# Mutating a nanobody against ribosomal protein bL25

The target is large ribosomal subunit protein bL25 from Escherichia coli O6:H1.

Target sequence: MFTINAEVRKEQGKGASRRLRAANKFPAIIYGGKEAPLAVELDHDKVMNMQVKAEFYSEVLTIVVDGKEIKVKAQDVQRHPYKPKLLHIDFVRA

Starting nanobody, numbered sequentially along the chain: EVQLLESGGGEVQPGGSLRLSCAASGFISSEGELSWYRQAPGKQREWVSTIIYSGRTFYAESVKGRFTISRDNAKNTLYLQMSSLRAEDTAVYYCAKAKGNAVVSYGSDDAYWGQGTLVTVKP

All structures and binding changes described here are computed predictions, not laboratory observations.

1. E33W replaces a CDR1 glutamate that hydrogen-bonds to target Gln12. The mutation is predicted to be helpful, and the mutant becomes the template, the design on which further mutations are made and judged. Trp33 keeps the hydrogen bond and also lies against target Gln12, Ile29, Pro37 and Ala39, while binder Tyr106 gains contact with target Val8 and Leu38. The indole probably suits this site because it offers a polar NH along with a broad face for covering nonpolar side chains.

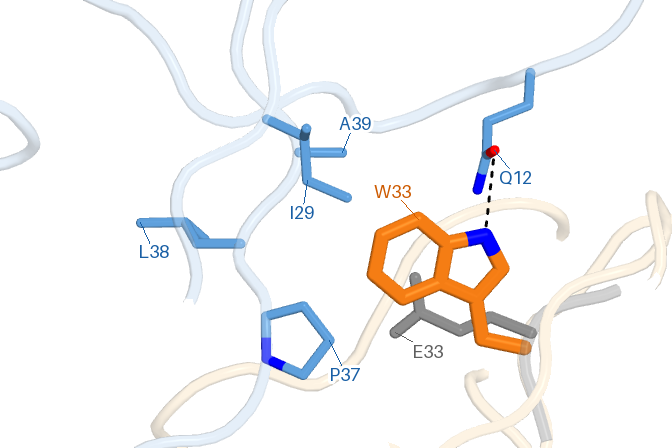
E33W, with the old side chain in gray, the new one in orange, and target Gln12, Ile29, Pro37 and Ala39 in blue. Each close-up shows one of several predicted models, with close polar atoms joined by dashes; only those that persist from model to model count as bonds in the text.

2. F58W enlarges a CDR2 ring that rests on target Ile29, Tyr31 and Pro37. The prediction is that this is harmful, so Phe58 stays. Trp58 touches the same residues, while CDR3 gains some contacts and binder Tyr106 loses target Val8. The larger ring may fit less comfortably, though the contacts do not clearly explain the loss.

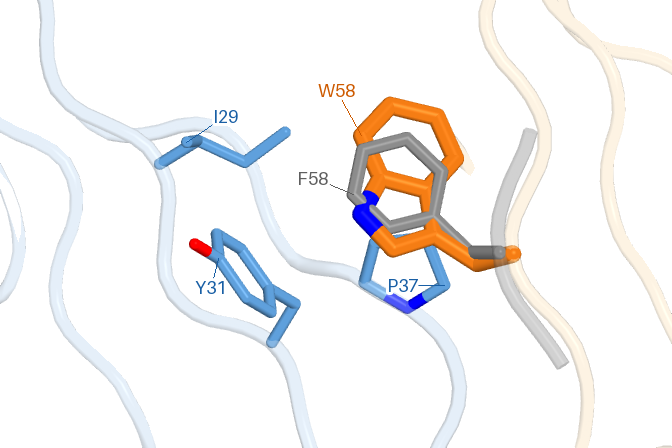
F58W beside target Ile29, Tyr31 and Pro37.

3. N101P alters a CDR3 residue that makes a backbone hydrogen bond with target Gln12. It is predicted to be harmless but no improvement, and the template is unchanged. Pro101 gives up that bond and leans on target Arg9, Lys10 and Gln12. With other contacts both made and broken, the gains and losses plausibly cancel.

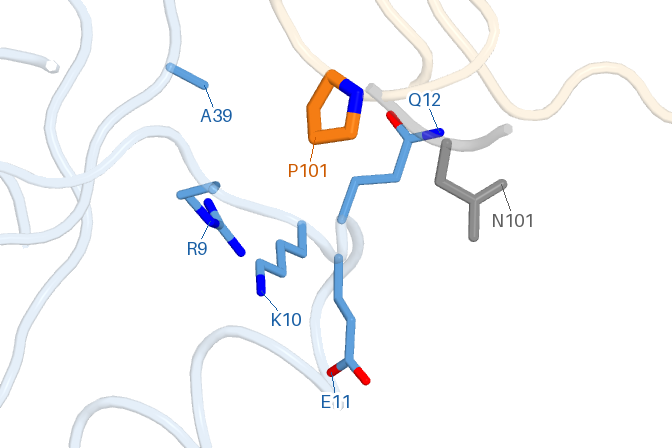
N101P near target Arg9, Lys10 and Gln12, with the old binder laid onto the new pose.

4. T50F puts an aromatic ring in place of a small CDR2 residue that sits against target Pro37. This is predicted to be very harmful, and Thr50 is retained. The mutant cannot be placed reliably on the target, so there are no new contacts to interpret. One reasonable guess is that the space beside the proline is too tight for phenylalanine.

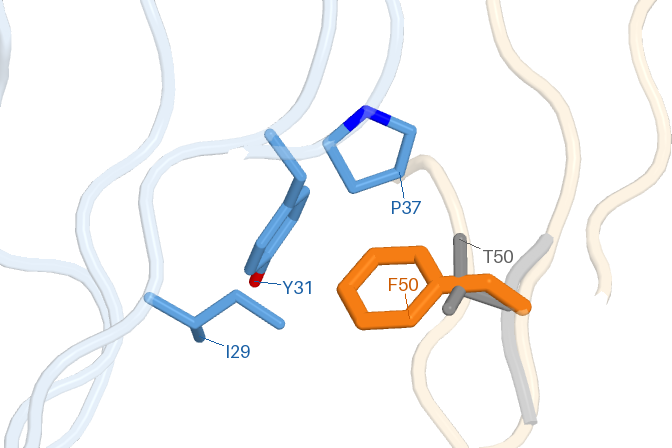
T50F with target Ile29, Tyr31 and Pro37, the old binder overlaid on the new pose.

5. Y53E+V104M changes one residue in CDR2 and one in CDR3, neither of which holds a consistent contact in the template. Together they are predicted to be slightly helpful, and both are carried forward. Glu53 settles against target Gln12, and Met104 grazes target Pro37 and Leu38, although binder Trp33 and Tyr106 lose some packing. The flexible new side chains may reach the surface more easily, but neither can be credited alone.

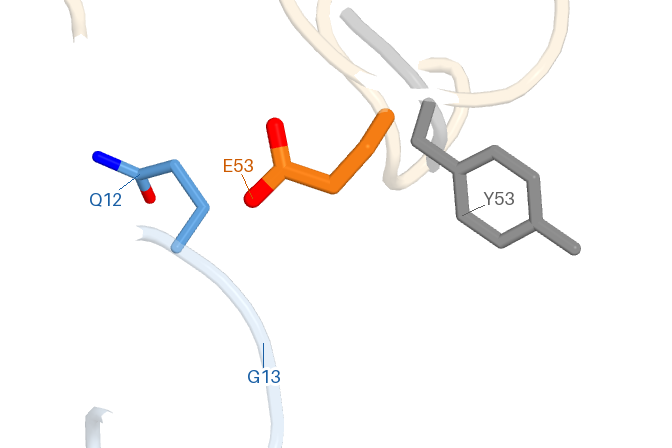
Y53E beside target Gln12 and Gly13.

6. V103N makes a polar residue of the CDR3 valine that touches target Ala39. A slightly helpful effect is predicted, and Asn103 joins the template. It lies against target Val8 and Leu38 instead. Its amide may suit a spot where nonpolar side chains adjoin exposed backbone, though no hydrogen bond is evident in this model.

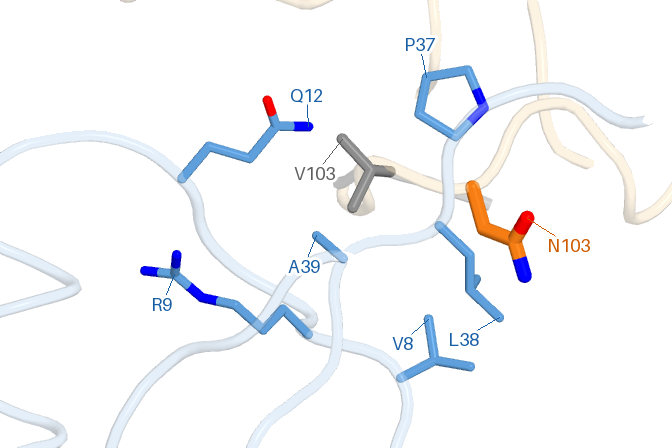
V103N among target Val8, Arg9, Leu38 and Ala39.

7. F58I swaps the CDR2 ring on target Ile29, Tyr31 and Pro37 for a branched aliphatic side chain. The swap is predicted to be strongly harmful and is dropped. Ile58 reaches the same residues, but the binder shifts, and its framework Trp47 leaves target Lys34, Glu35 and Ala36 while gaining Tyr31. Since tryptophan also fares worse, both the size and the flat shape of phenylalanine seem to matter.

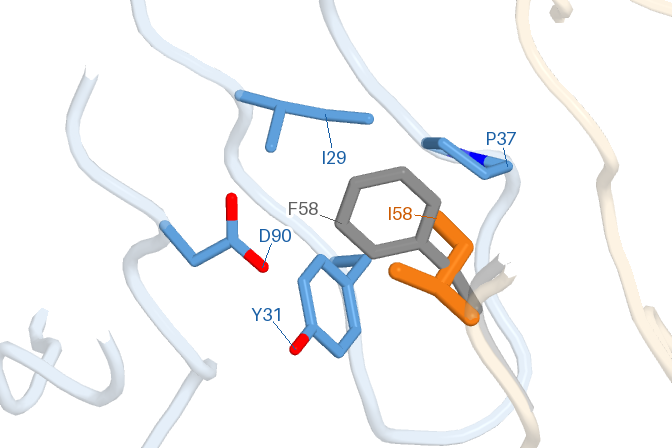
F58I near target Ile29, Tyr31 and Pro37, with the old binder superimposed on the new pose.

8. R56H removes a CDR2 arginine that forms a salt bridge with target Asp90 and a hydrogen bond with target Tyr31. Predicted to be very harmful, it leaves the template as it is. His56 finds no lasting partner, and added CDR3 contacts do not compensate. Histidine is shorter and mostly uncharged, so it probably lacks both the reach and the charge that the aspartate calls for.

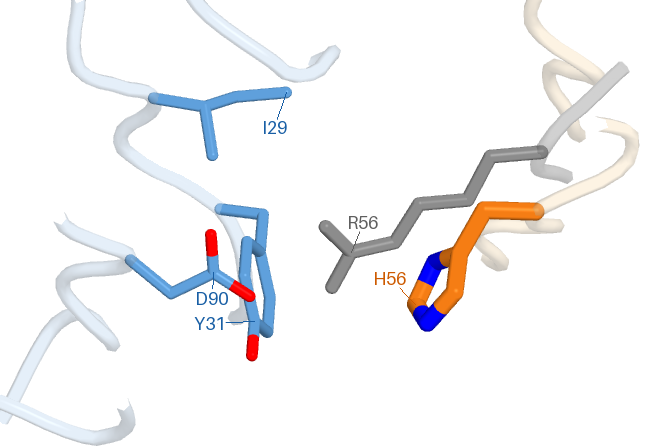
R56H with target Ile29, Tyr31 and Asp90.

9. W33I+A102D replaces the tryptophan spanning target Gln12, Ile29, Pro37 and Ala39, along with a CDR3 alanine that touches Gln12. The pair is predicted to be harmful and is not kept. Ile33 only brushes target Gln12, Asp102 hardly reaches target Val8 and Arg9, and binder Arg56 loses its bond to target Tyr31. Losing the indole's coverage is a likely cause, but the aspartate may contribute too.

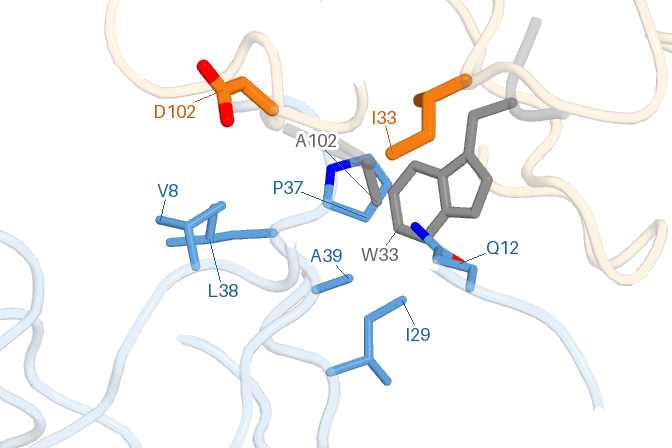
W33I+A102D with target Val8, Gln12, Ile29, Pro37 and Ala39.

10. M104T shortens a CDR3 side chain that now just skims target Ala36 and Pro37. In the prediction this is neutral, and Met104 remains. Thr104 meets target Val8 and Arg9, and binder Ala102 gains a backbone hydrogen bond with target Lys10, while binder Arg56 and Asn103 lose contacts. The loop appears to trade one arrangement for another of similar worth.

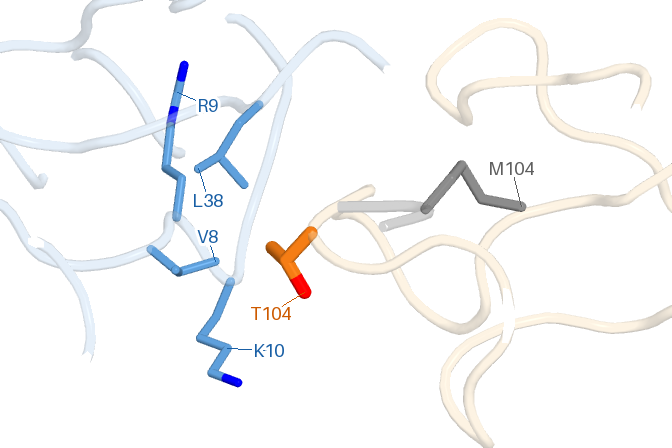
M104T near target Val8, Arg9 and Lys10, with the old binder laid onto the new pose.

11. N103W brings a bulky ring to the position that touches target Val8 and Leu38. It is predicted to be slightly harmful, so the template keeps Asn103. Trp103 holds both contacts and adds target Pro37, but the pose moves, separating binder Trp47 from target Lys34 and breaking the bond between binder Arg56 and target Tyr31. Making room for the ring may cost more than its added surface returns.

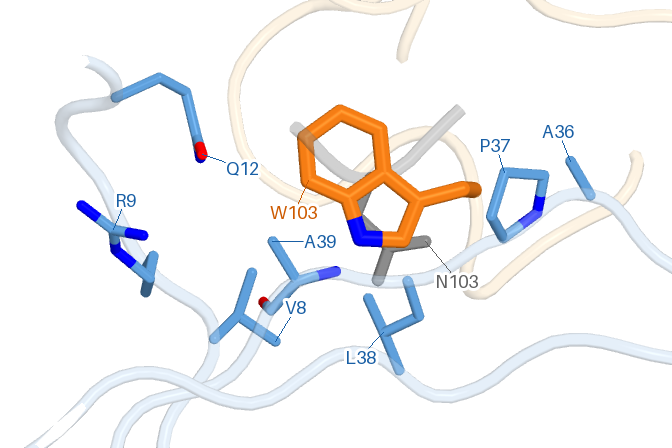
N103W among target Val8, Pro37 and Leu38.

12. A102G strips the methyl group from the CDR3 alanine lying against target Gln12. This mutant becomes the template, as the change is predicted to be slightly helpful. Gly102 makes only glancing contact with target Lys10 and Gln12, so contacts do not account for the gain. Glycine's backbone freedom may let the loop sit with less strain.

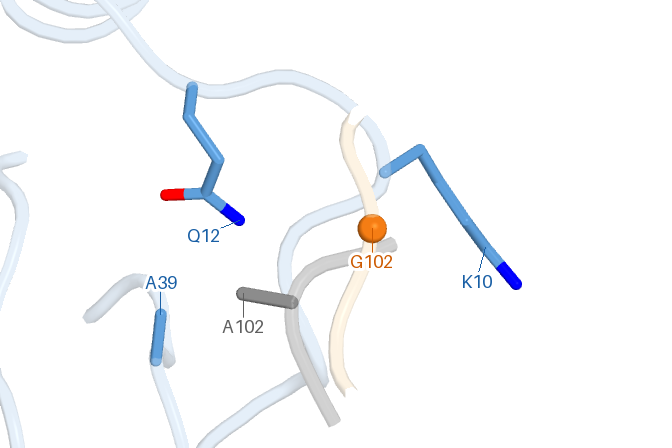
A102G beside target Lys10, Gln12 and Ala39.

13. Y106E places a negative charge where a CDR3 tyrosine covers target Val8, Leu38 and Val65. The mutation is predicted to be harmful, and Tyr106 stays. Glu106 forms a salt bridge with target Lys68 but abandons the nonpolar patch, and binder Glu53 loses target Gln12. A surface charge pair, which must compete with water, probably cannot repay the lost hydrophobic contact.

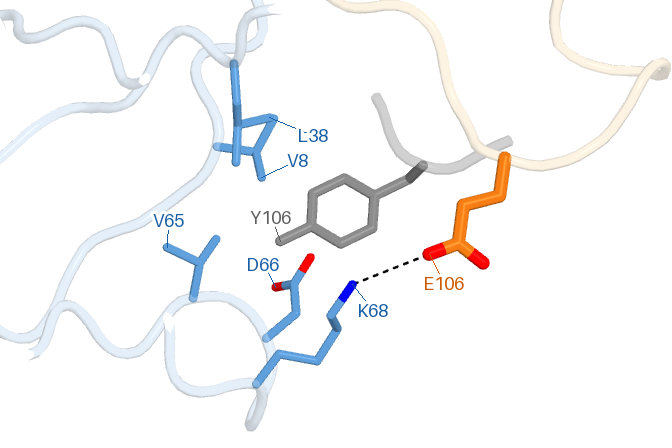
Y106E with target Val8, Leu38, Val65 and Lys68.

14. N103L+Y106R changes that same tyrosine together with Asn103, which in the current template touches target Val8, Leu38 and Ala39 and hydrogen-bonds to the backbone of Arg9 and Ala39. The combination is predicted to be harmful and is set aside. Leu103 lies along target Arg9 to Gln12 without those bonds. Arg106 keeps target Val8 and Leu38 and pairs with Asp66, but loses Val65 and approaches the positively charged Lys68. Lost bonds, lost packing or repulsion could each be responsible.

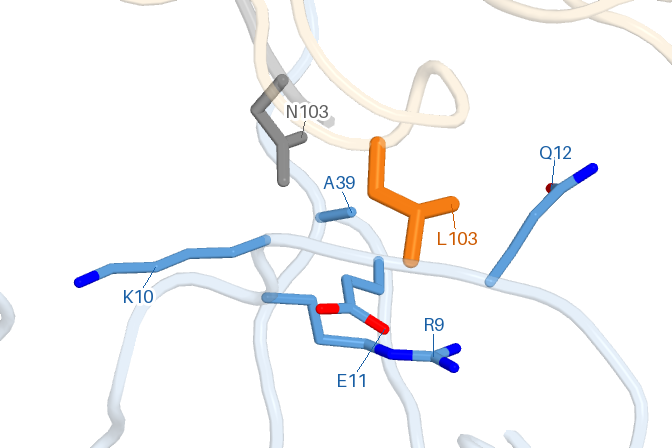
N103L along target Arg9, Lys10, Glu11 and Gln12, the old binder overlaid on the new pose.

15. G100N+N103S gives a side chain to a CDR3 glycine with no stable contact and shortens the asparagine bonded to the target backbone. The result is predicted to be harmless, with no real gain, and the template stands. Ser103 only skims target Ala36, Pro37 and Leu38, but Asn100 meets target Lys10, and binder Asn101 picks up target Arg9 and Gln12. These additions may offset what position 103 gives up.

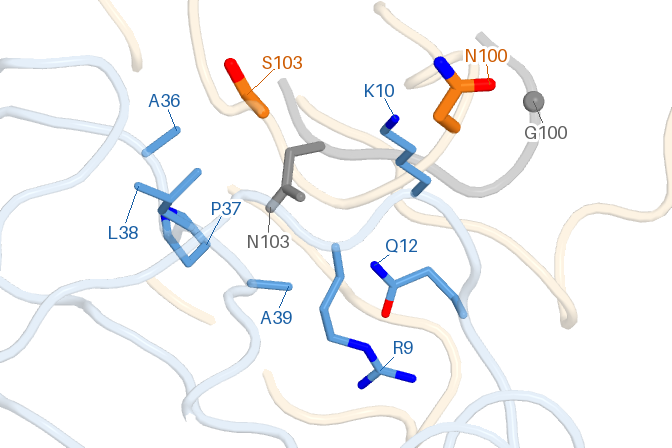
G100N+N103S with target Lys10, Ala36, Pro37 and Leu38.

The best design is mutant 12, which carries E33W+Y53E+A102G+V103N+V104M. It is predicted to bind far better than the starting nanobody, with moderate confidence in the modelled interface.

Final sequence: EVQLLESGGGEVQPGGSLRLSCAASGFISSEGWLSWYRQAPGKQREWVSTIIESGRTFYAESVKGRFTISRDNAKNTLYLQMSSLRAEDTAVYYCAKAKGNGNMSYGSDDAYWGQGTLVTVKP

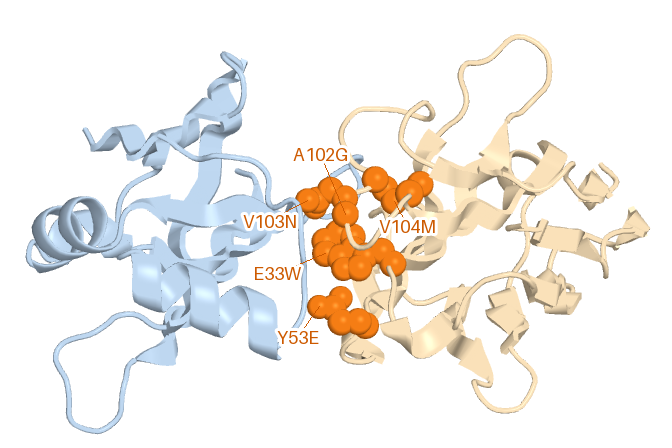
The whole final complex, with the target in pale blue, the binder in pale orange and the side chains that differ from the start as orange spheres.

The predictions favor a binder that covers the target's nonpolar surface with well-fitted aromatic rings: Trp33 over target Ile29, Pro37 and Ala39, Phe58 over Ile29, Tyr31 and Pro37, and Tyr106 over Val8, Leu38 and Val65. They also favor a long, positive Arg56 facing target Asp90 and a small residue such as Thr50 beside target Pro37. Binder Trp47 lines the target loop from Lys34 to Pro37, though no mutation tests it.

Smaller predicted gains come from a flexible glycine at binder position 102, a compact polar asparagine at 103, and Glu53 with Met104 as a pair, while positions 101 and 104 tolerate the replacements tried. The models argue against bulk at 50 and, more mildly, at 103, against reshaping Phe58 or shortening Arg56, and against trading the packing of Tyr106 for a salt bridge.